The target was a CSD domain-containing protein from Alphaproteobacteria.

Target sequence: MSNTGKIKWFNPTKGYGFIDTGEEGKDLFLHVSALQESGIDQITEGESVEYEIGENRGKPTAVNIKKI

Starting minibinder: MSLRERLRRIFRRLARRRGPKSFEEVKEAYIDIAYKFLGDDVGNFFKNNGDIMVAHAEDHKMSVDEAVDMFNDKLVNEALDLGAYENVL

The predicted pose of the binder on its target:
């Protein structure tokens, strides 16, 4: 089962942002490396994405991101 | 000055008054600010998810000031999303 959400915001200069998962208080951290590894060059605030939940040092982060 | 820039400056000043000297202290400062000004939902977010932001800061060898900017960006966006900024203005 895939996860879907919307890019809440992303700062390409600083290399981080958050995905709005649709659950209150459950925004998911997004690092620029996950976009790079997913083959995504650009992302826009509010854009819908599919993603998987991976981990960085035991904490959840977005991986395998696809634009919808 | 835009509302976003006013909030960014205000929250950063609040955090810097606490004098954080480590990523953990930055996290704790923003947890406190979130609970005080934005409510339990935002406070709980930083409490539960601040460790991933600390890990990011460590992995990329940020300065404490850069970590403040990262936490501050998230807090400002939450304040704007909620419209809950009258308590800080």
């Amino acid at each position: 089962m895939s996860n879907t959400g919307k890019i809440k915001w992303f700062n390409p200069t600083k290399g981080y942002g958050f995905i709005d998962t649709g659950e209150e208080g459950k925004d998911l951290f997004l690092h620029v490396s996950a976009l790079q590894e997913s083959g995504i060059d650009q992302i826009t605030e509010g854009e819908s994405v599919e993603y998987e939940i991976g981990e960085n040092r035991g904490k959840p982060t977005a991986v395998n991101i696809k634009k919808i | 000055m835009s509302l976003r820039e006013r909030l960014r400056r205000i929250f950063r000043r609040l955090a810097r008054r606490r004098g954080p000297k480590s990523f953990e202290e930055v996290k704790e400062a923003y947890i406190d600010i979130a609970y005080k000004f934005l409510g339990d939902d935002v406070g709980n977010f930083f409490k539960n998810n601040g460790d991933i932001m600390v890990a990011h800061a460590e992995d990329h060898k940020m300065s404490v000031d850069e970590a403040v900017d990262m936490f501050n960006d998230k807090l400002v966006n939450e304040a704007l999303d909620l419209g809950a900024y009258e308590n800080v203005l």

Every structure and every effect on binding described here was predicted by computation, not measured.

The first candidate, R4K/H60E, left computed binding about where it started. Binder position 4, in helix 1, had no lasting contact with the target as either residue. In helix 3, H60 had packed against and hydrogen-bonded to the target's H31, which the glutamate only grazed. The starting design remained the running best.

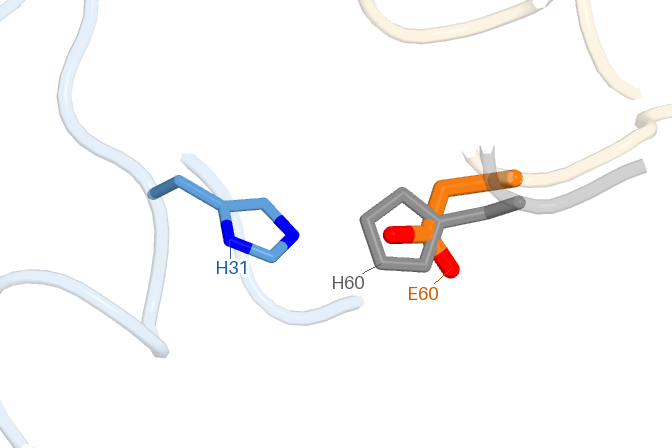
H60E beside target H31, with the old side chain in gray, the new one in orange and the target's residue in blue. In every panel, a dashed line is a polar contact in that particular model; some don't hold up in repeat predictions, and the text doesn't count them.

With F45W/D51E, both in helix 3, the modelled interaction was again essentially unchanged. Tryptophan kept the phenylalanine's packing against target F18 and traded D27 for G25. The longer acid at 51 still lay against target K59 but no longer formed the salt bridge. Neither change was kept.

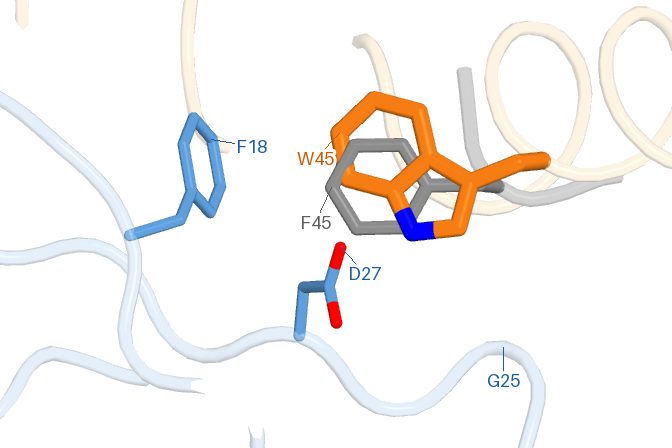
F45W with target F18, G25 and D27.

D51W/K74E sent computed binding sharply down. D51 had paired with target K59, while K74, in helix 4, had rested on target W9 and F18 and paired with D27. The variant could not be placed reliably, but removing both salt bridges and putting an acid near D27 is a plausible cause.

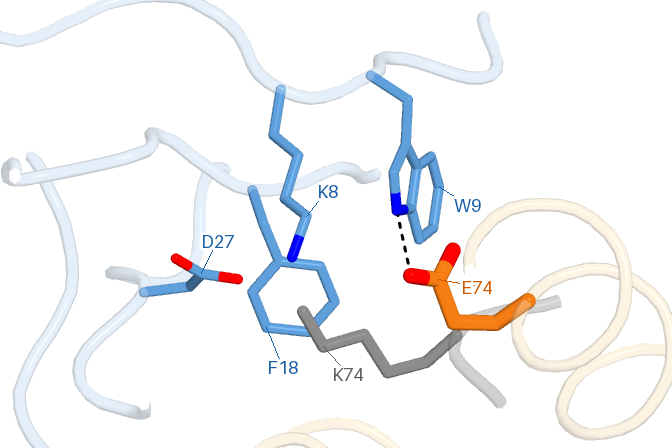
K74E with target K8, W9, F18 and D27.

D41R, in helix 3, made no real difference to computed binding and was set aside. The aspartate had sat near the like-charged target E24, and arginine turned that into packing and a salt bridge. Elsewhere, binder I52 came off target F29 and binder D81 lost its bridge to target K8, which may have cancelled the benefit.

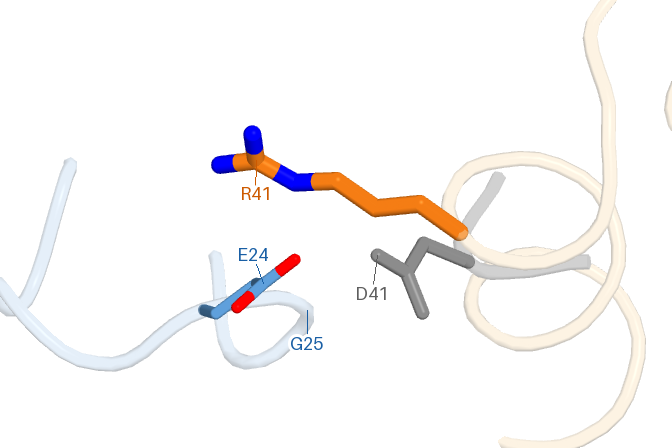
D41R with target E24 and G25.

The modelled interaction got weaker with M70V/N77Y. These helix 4 residues had each leaned on a target aromatic ring, M70 on Y16 and N77 on W9. No dependable pose emerged, so I can only suggest that valine was too short to reach, or tyrosine too bulky to fit.

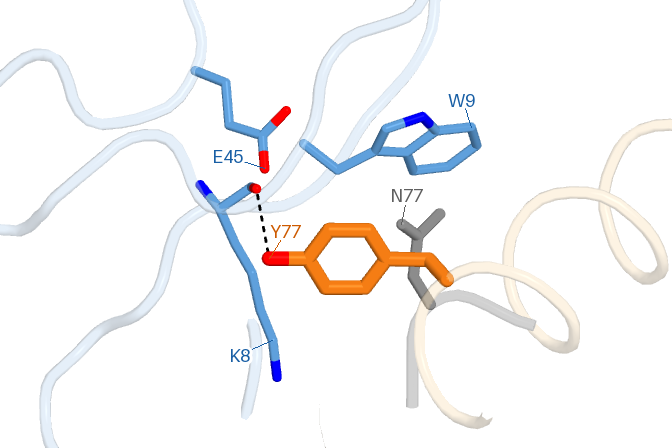
N77Y with target K8, W9 and E45.

K74R/N77R also lowered computed binding. Both original side chains had packed against target W9, and where the arginines would sit was uncertain. Two large cationic groups may be hard to accommodate beside that ring, with the target's K8 close by.

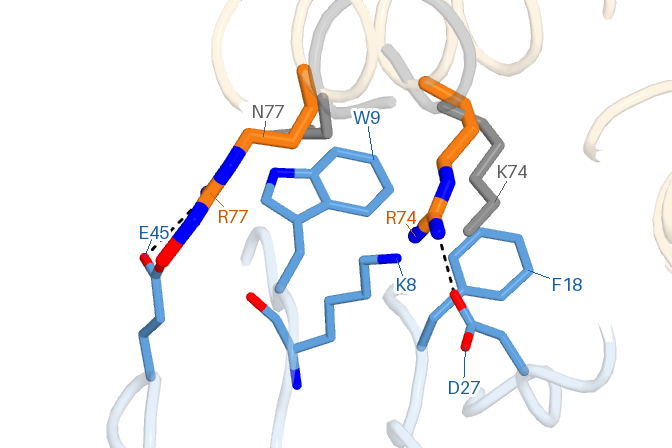
K74R and N77R with target K8, W9, F18, D27 and E45.

For N49D/H56F, in helix 3, the modelled interaction became much weaker. N49 had only brushed target G25, whereas H56 had nestled against target F29 and H31. Phenylalanine lacks histidine's polar nitrogens, and the aspartate added charge near an acidic target loop. Either could have mattered, and there was no trustworthy pose to decide between them.

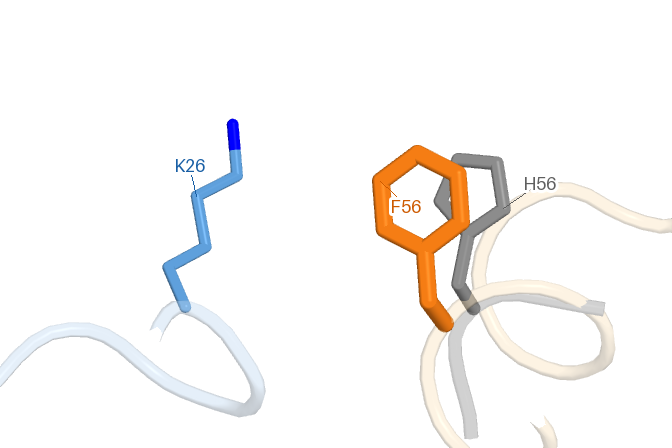
H56F with target K26, the old binder laid onto the new pose.

A55E/E78R brought a steep fall in computed binding. A55, in helix 3, had touched target R57, and E78, in helix 4, had formed a salt bridge with target K8. The new contacts were unresolved, though reversing the charge at 78 would be expected to turn that attraction into repulsion.

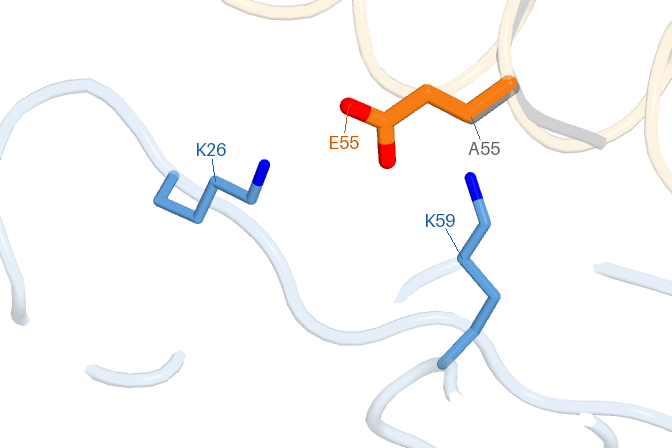
A55E with target K26 and K59, the old binder laid onto the new pose.

Computed binding held about level with D81A, in helix 4. Alanine gave up the salt bridge to target K8, and helix 3 rearranged its contacts, gaining some with target G25 and losing some with F18 and F29. The bridge therefore seemed dispensable, but the change was not carried forward.

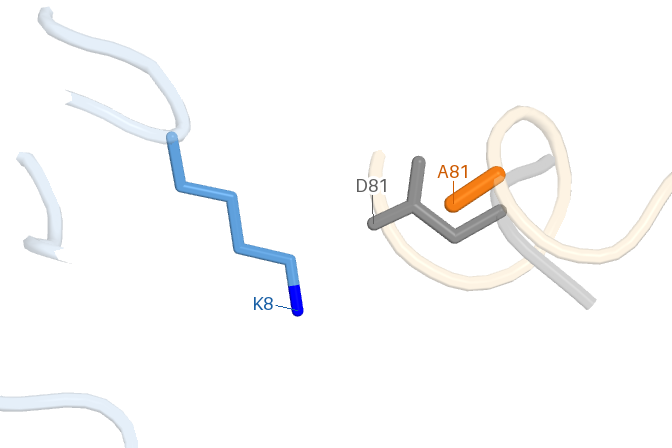
D81A with target K8.

D69K/K74R weakened the modelled interaction greatly, leaving no convincing pose. D69, in helix 4, had been at the fringe of target K14 and Y16, so a lysine there may have been repelled by K14. Arginine at 74 may also have crowded target W9 and F18, although it was never tested alone.

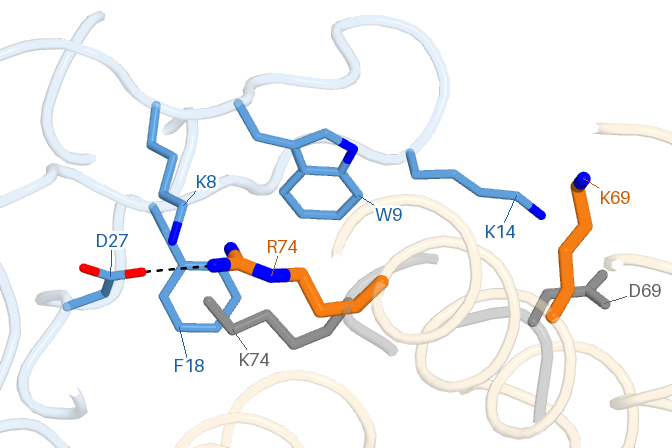
K74R and D69K with target K8, W9, K14, F18 and D27.

On its own, H60E took computed binding down. The binder's placement became uncertain, and losing the histidine's hydrogen bond and packing with target H31 is the obvious suspect. Yet the same change had been tolerated alongside R4K, a difference the contacts do not explain.

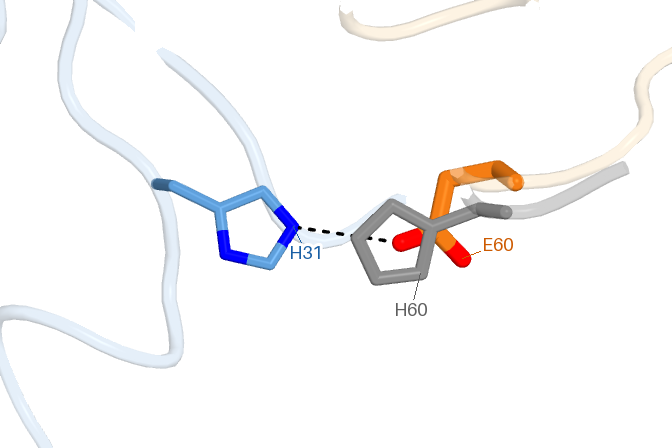
H60E with target H31.

M53Y/M70V gave a weaker modelled interaction. M53, in helix 3, had lain against target F18 and F29, and M70 against target Y16. Flexible methionines may follow these rings better than a rigid tyrosine or a short valine can, but the new arrangement was unclear and neither change was isolated.

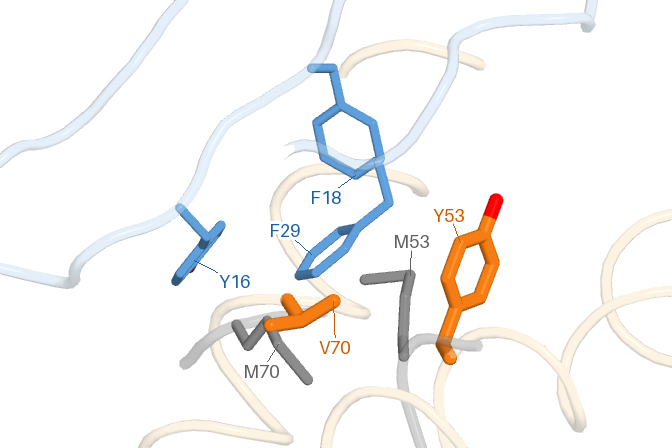
M70V and M53Y with target Y16, F18 and F29.

After M70T/D73A, computed binding dropped a long way. D73, in helix 4, had packed against target W9, paired with K14 and hydrogen-bonded to Y16. Alanine can make neither polar interaction, and threonine offers Y16 less hydrophobic surface than methionine. Those losses may be why the binder found no well-defined position.

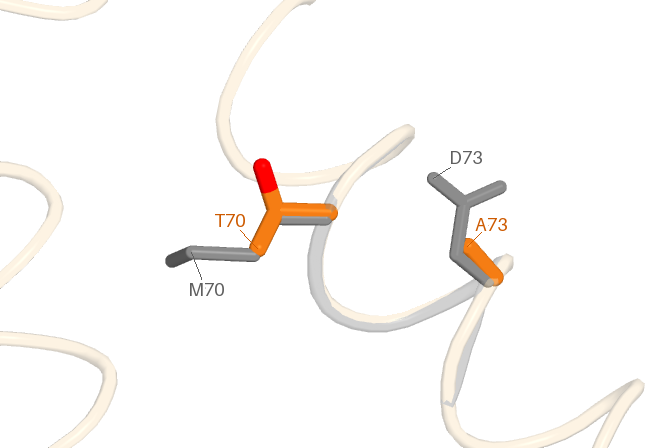
D73A and M70T, the old binder laid onto the new pose, with no target residue near enough to draw.

The single change N77Q made the modelled interaction weaker, again without a reliable pose. Glutamine keeps the amide and adds just one methylene, which suggests that the fit against target W9 was sensitive to length. That reading agrees with the candidates carrying tyrosine or arginine here. The running best was still the starting design.

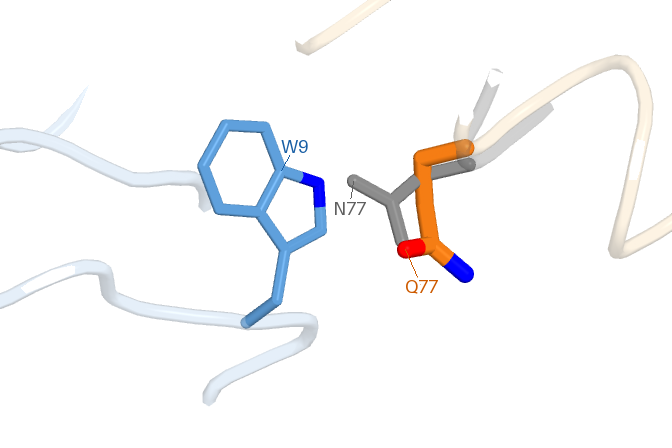
N77Q with target W9.

A55I sent computed binding sharply up and became the running best. Alanine had touched only target R57, whereas isoleucine packed against N56, R57 and K59, and a backbone hydrogen bond formed with R57. The larger hydrophobic side chain probably took advantage of the long aliphatic stems of the target's arginine and lysine.

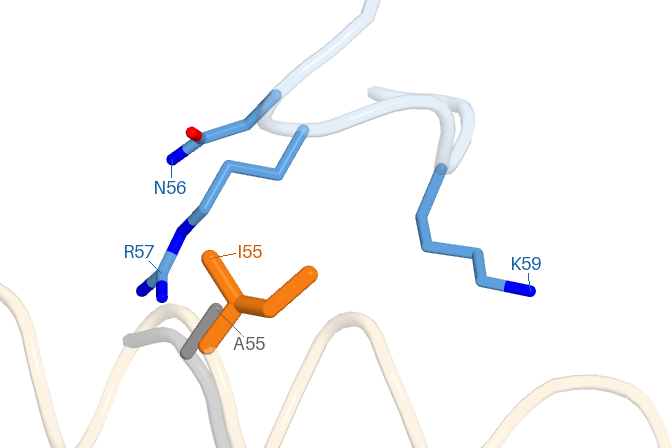
A55I with target N56, R57 and K59.

Added to that design, K74A/D81I made the modelled interaction much stronger, and both changes were kept. A74 still touched target W9, giving up the lysine's F18 packing and D27 salt bridge but also removing a positive charge near target K8. D81 had by then only a glancing contact with K8, and isoleucine packed against it.

Helix 3 also gained packing, with binder F45, N49 and M53 reaching target W9, F18 and Y16 respectively. Meanwhile binder D41 was no longer close to target E24, and binder I55 and H60 lost their packing with target N56 and H31. A small residue at 74 may have let the aromatic surface settle closer than glutamate or arginine would allow, though the credit belongs to the pair of changes.

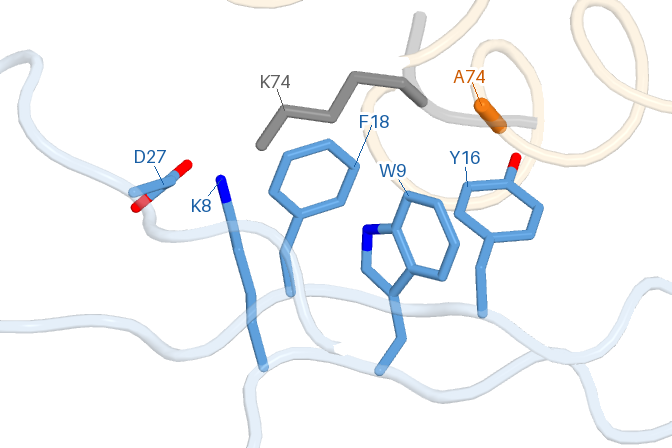
K74A with target K8, W9, Y16, F18 and D27.

D41R/H60R raised computed binding further, giving a new running best. Position 41 went from having no stable contact to a salt bridge with target E24. R60 exchanged the histidine's hydrogen bond to target H31 for one to the backbone of K14, while binder D73 lost a hydrogen bond to target N11. Arginine's reach plausibly helped at both sites, but D41R alone had been neutral in the starting design, so the contributions could not be separated.

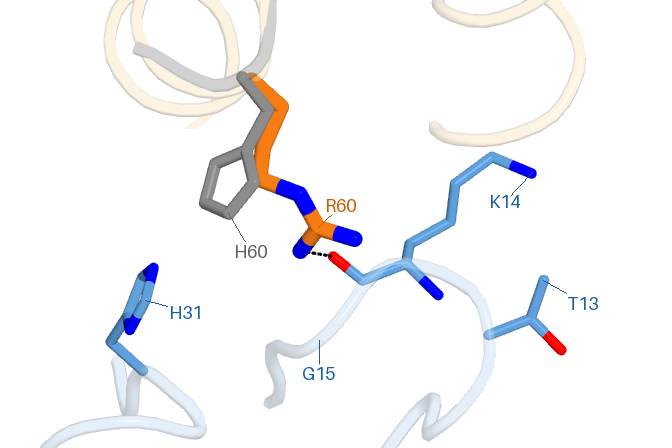
H60R with target T13, K14, G15 and H31.

The best design overall carried D41R/A55I/H60R/K74A/D81I, with a confidently predicted interface and computed binding far above that of the start.

Final minibinder: MSLRERLRRIFRRLARRRGPKSFEEVKEAYIDIAYKFLGDRVGNFFKNNGDIMVIHAEDRKMSVDEAVDMFNDALVNEALILGAYENVL

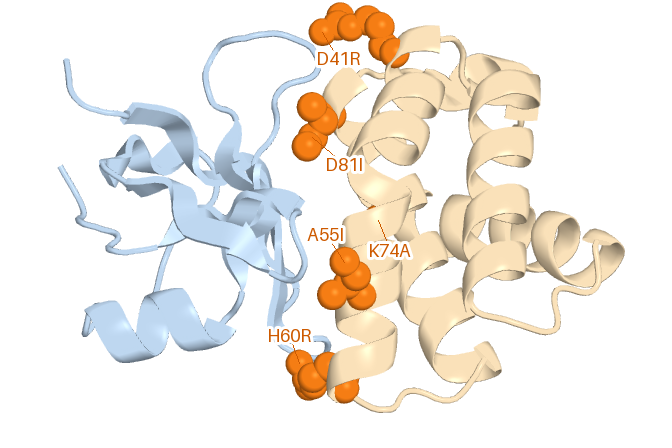
The whole final complex, with the target in pale blue, the binder in pale orange and the side chains that differ from the start as orange spheres.

The predictions favored a binder whose helices 3 and 4 covered the target's aromatic W9, Y16, F18 and F29. That job fell mainly to hydrophobic or ring-bearing side chains at binder F45, I52, M53, H56 and M70, with compact ones at N49, A74 and N77. They also favored isoleucine at 55, against target R57 and K59, and, together with A74, isoleucine at 81 against target K8. Around this core, the best design placed acids at 51, 58, 59 and 78 opposite those same basic residues, and arginines at 41 and 60 reaching target E24 and the K14 backbone.

The predictions disfavored a longer side chain at binder position 77 and, less consistently, glutamate at 60. Judging only from paired changes, they also argued against glutamate or arginine at 74, short branched residues at 70, removing the acid at 73 and reversing the charge at 78. An individual salt bridge was a poor guide to computed binding, and the largest gains came with added packing.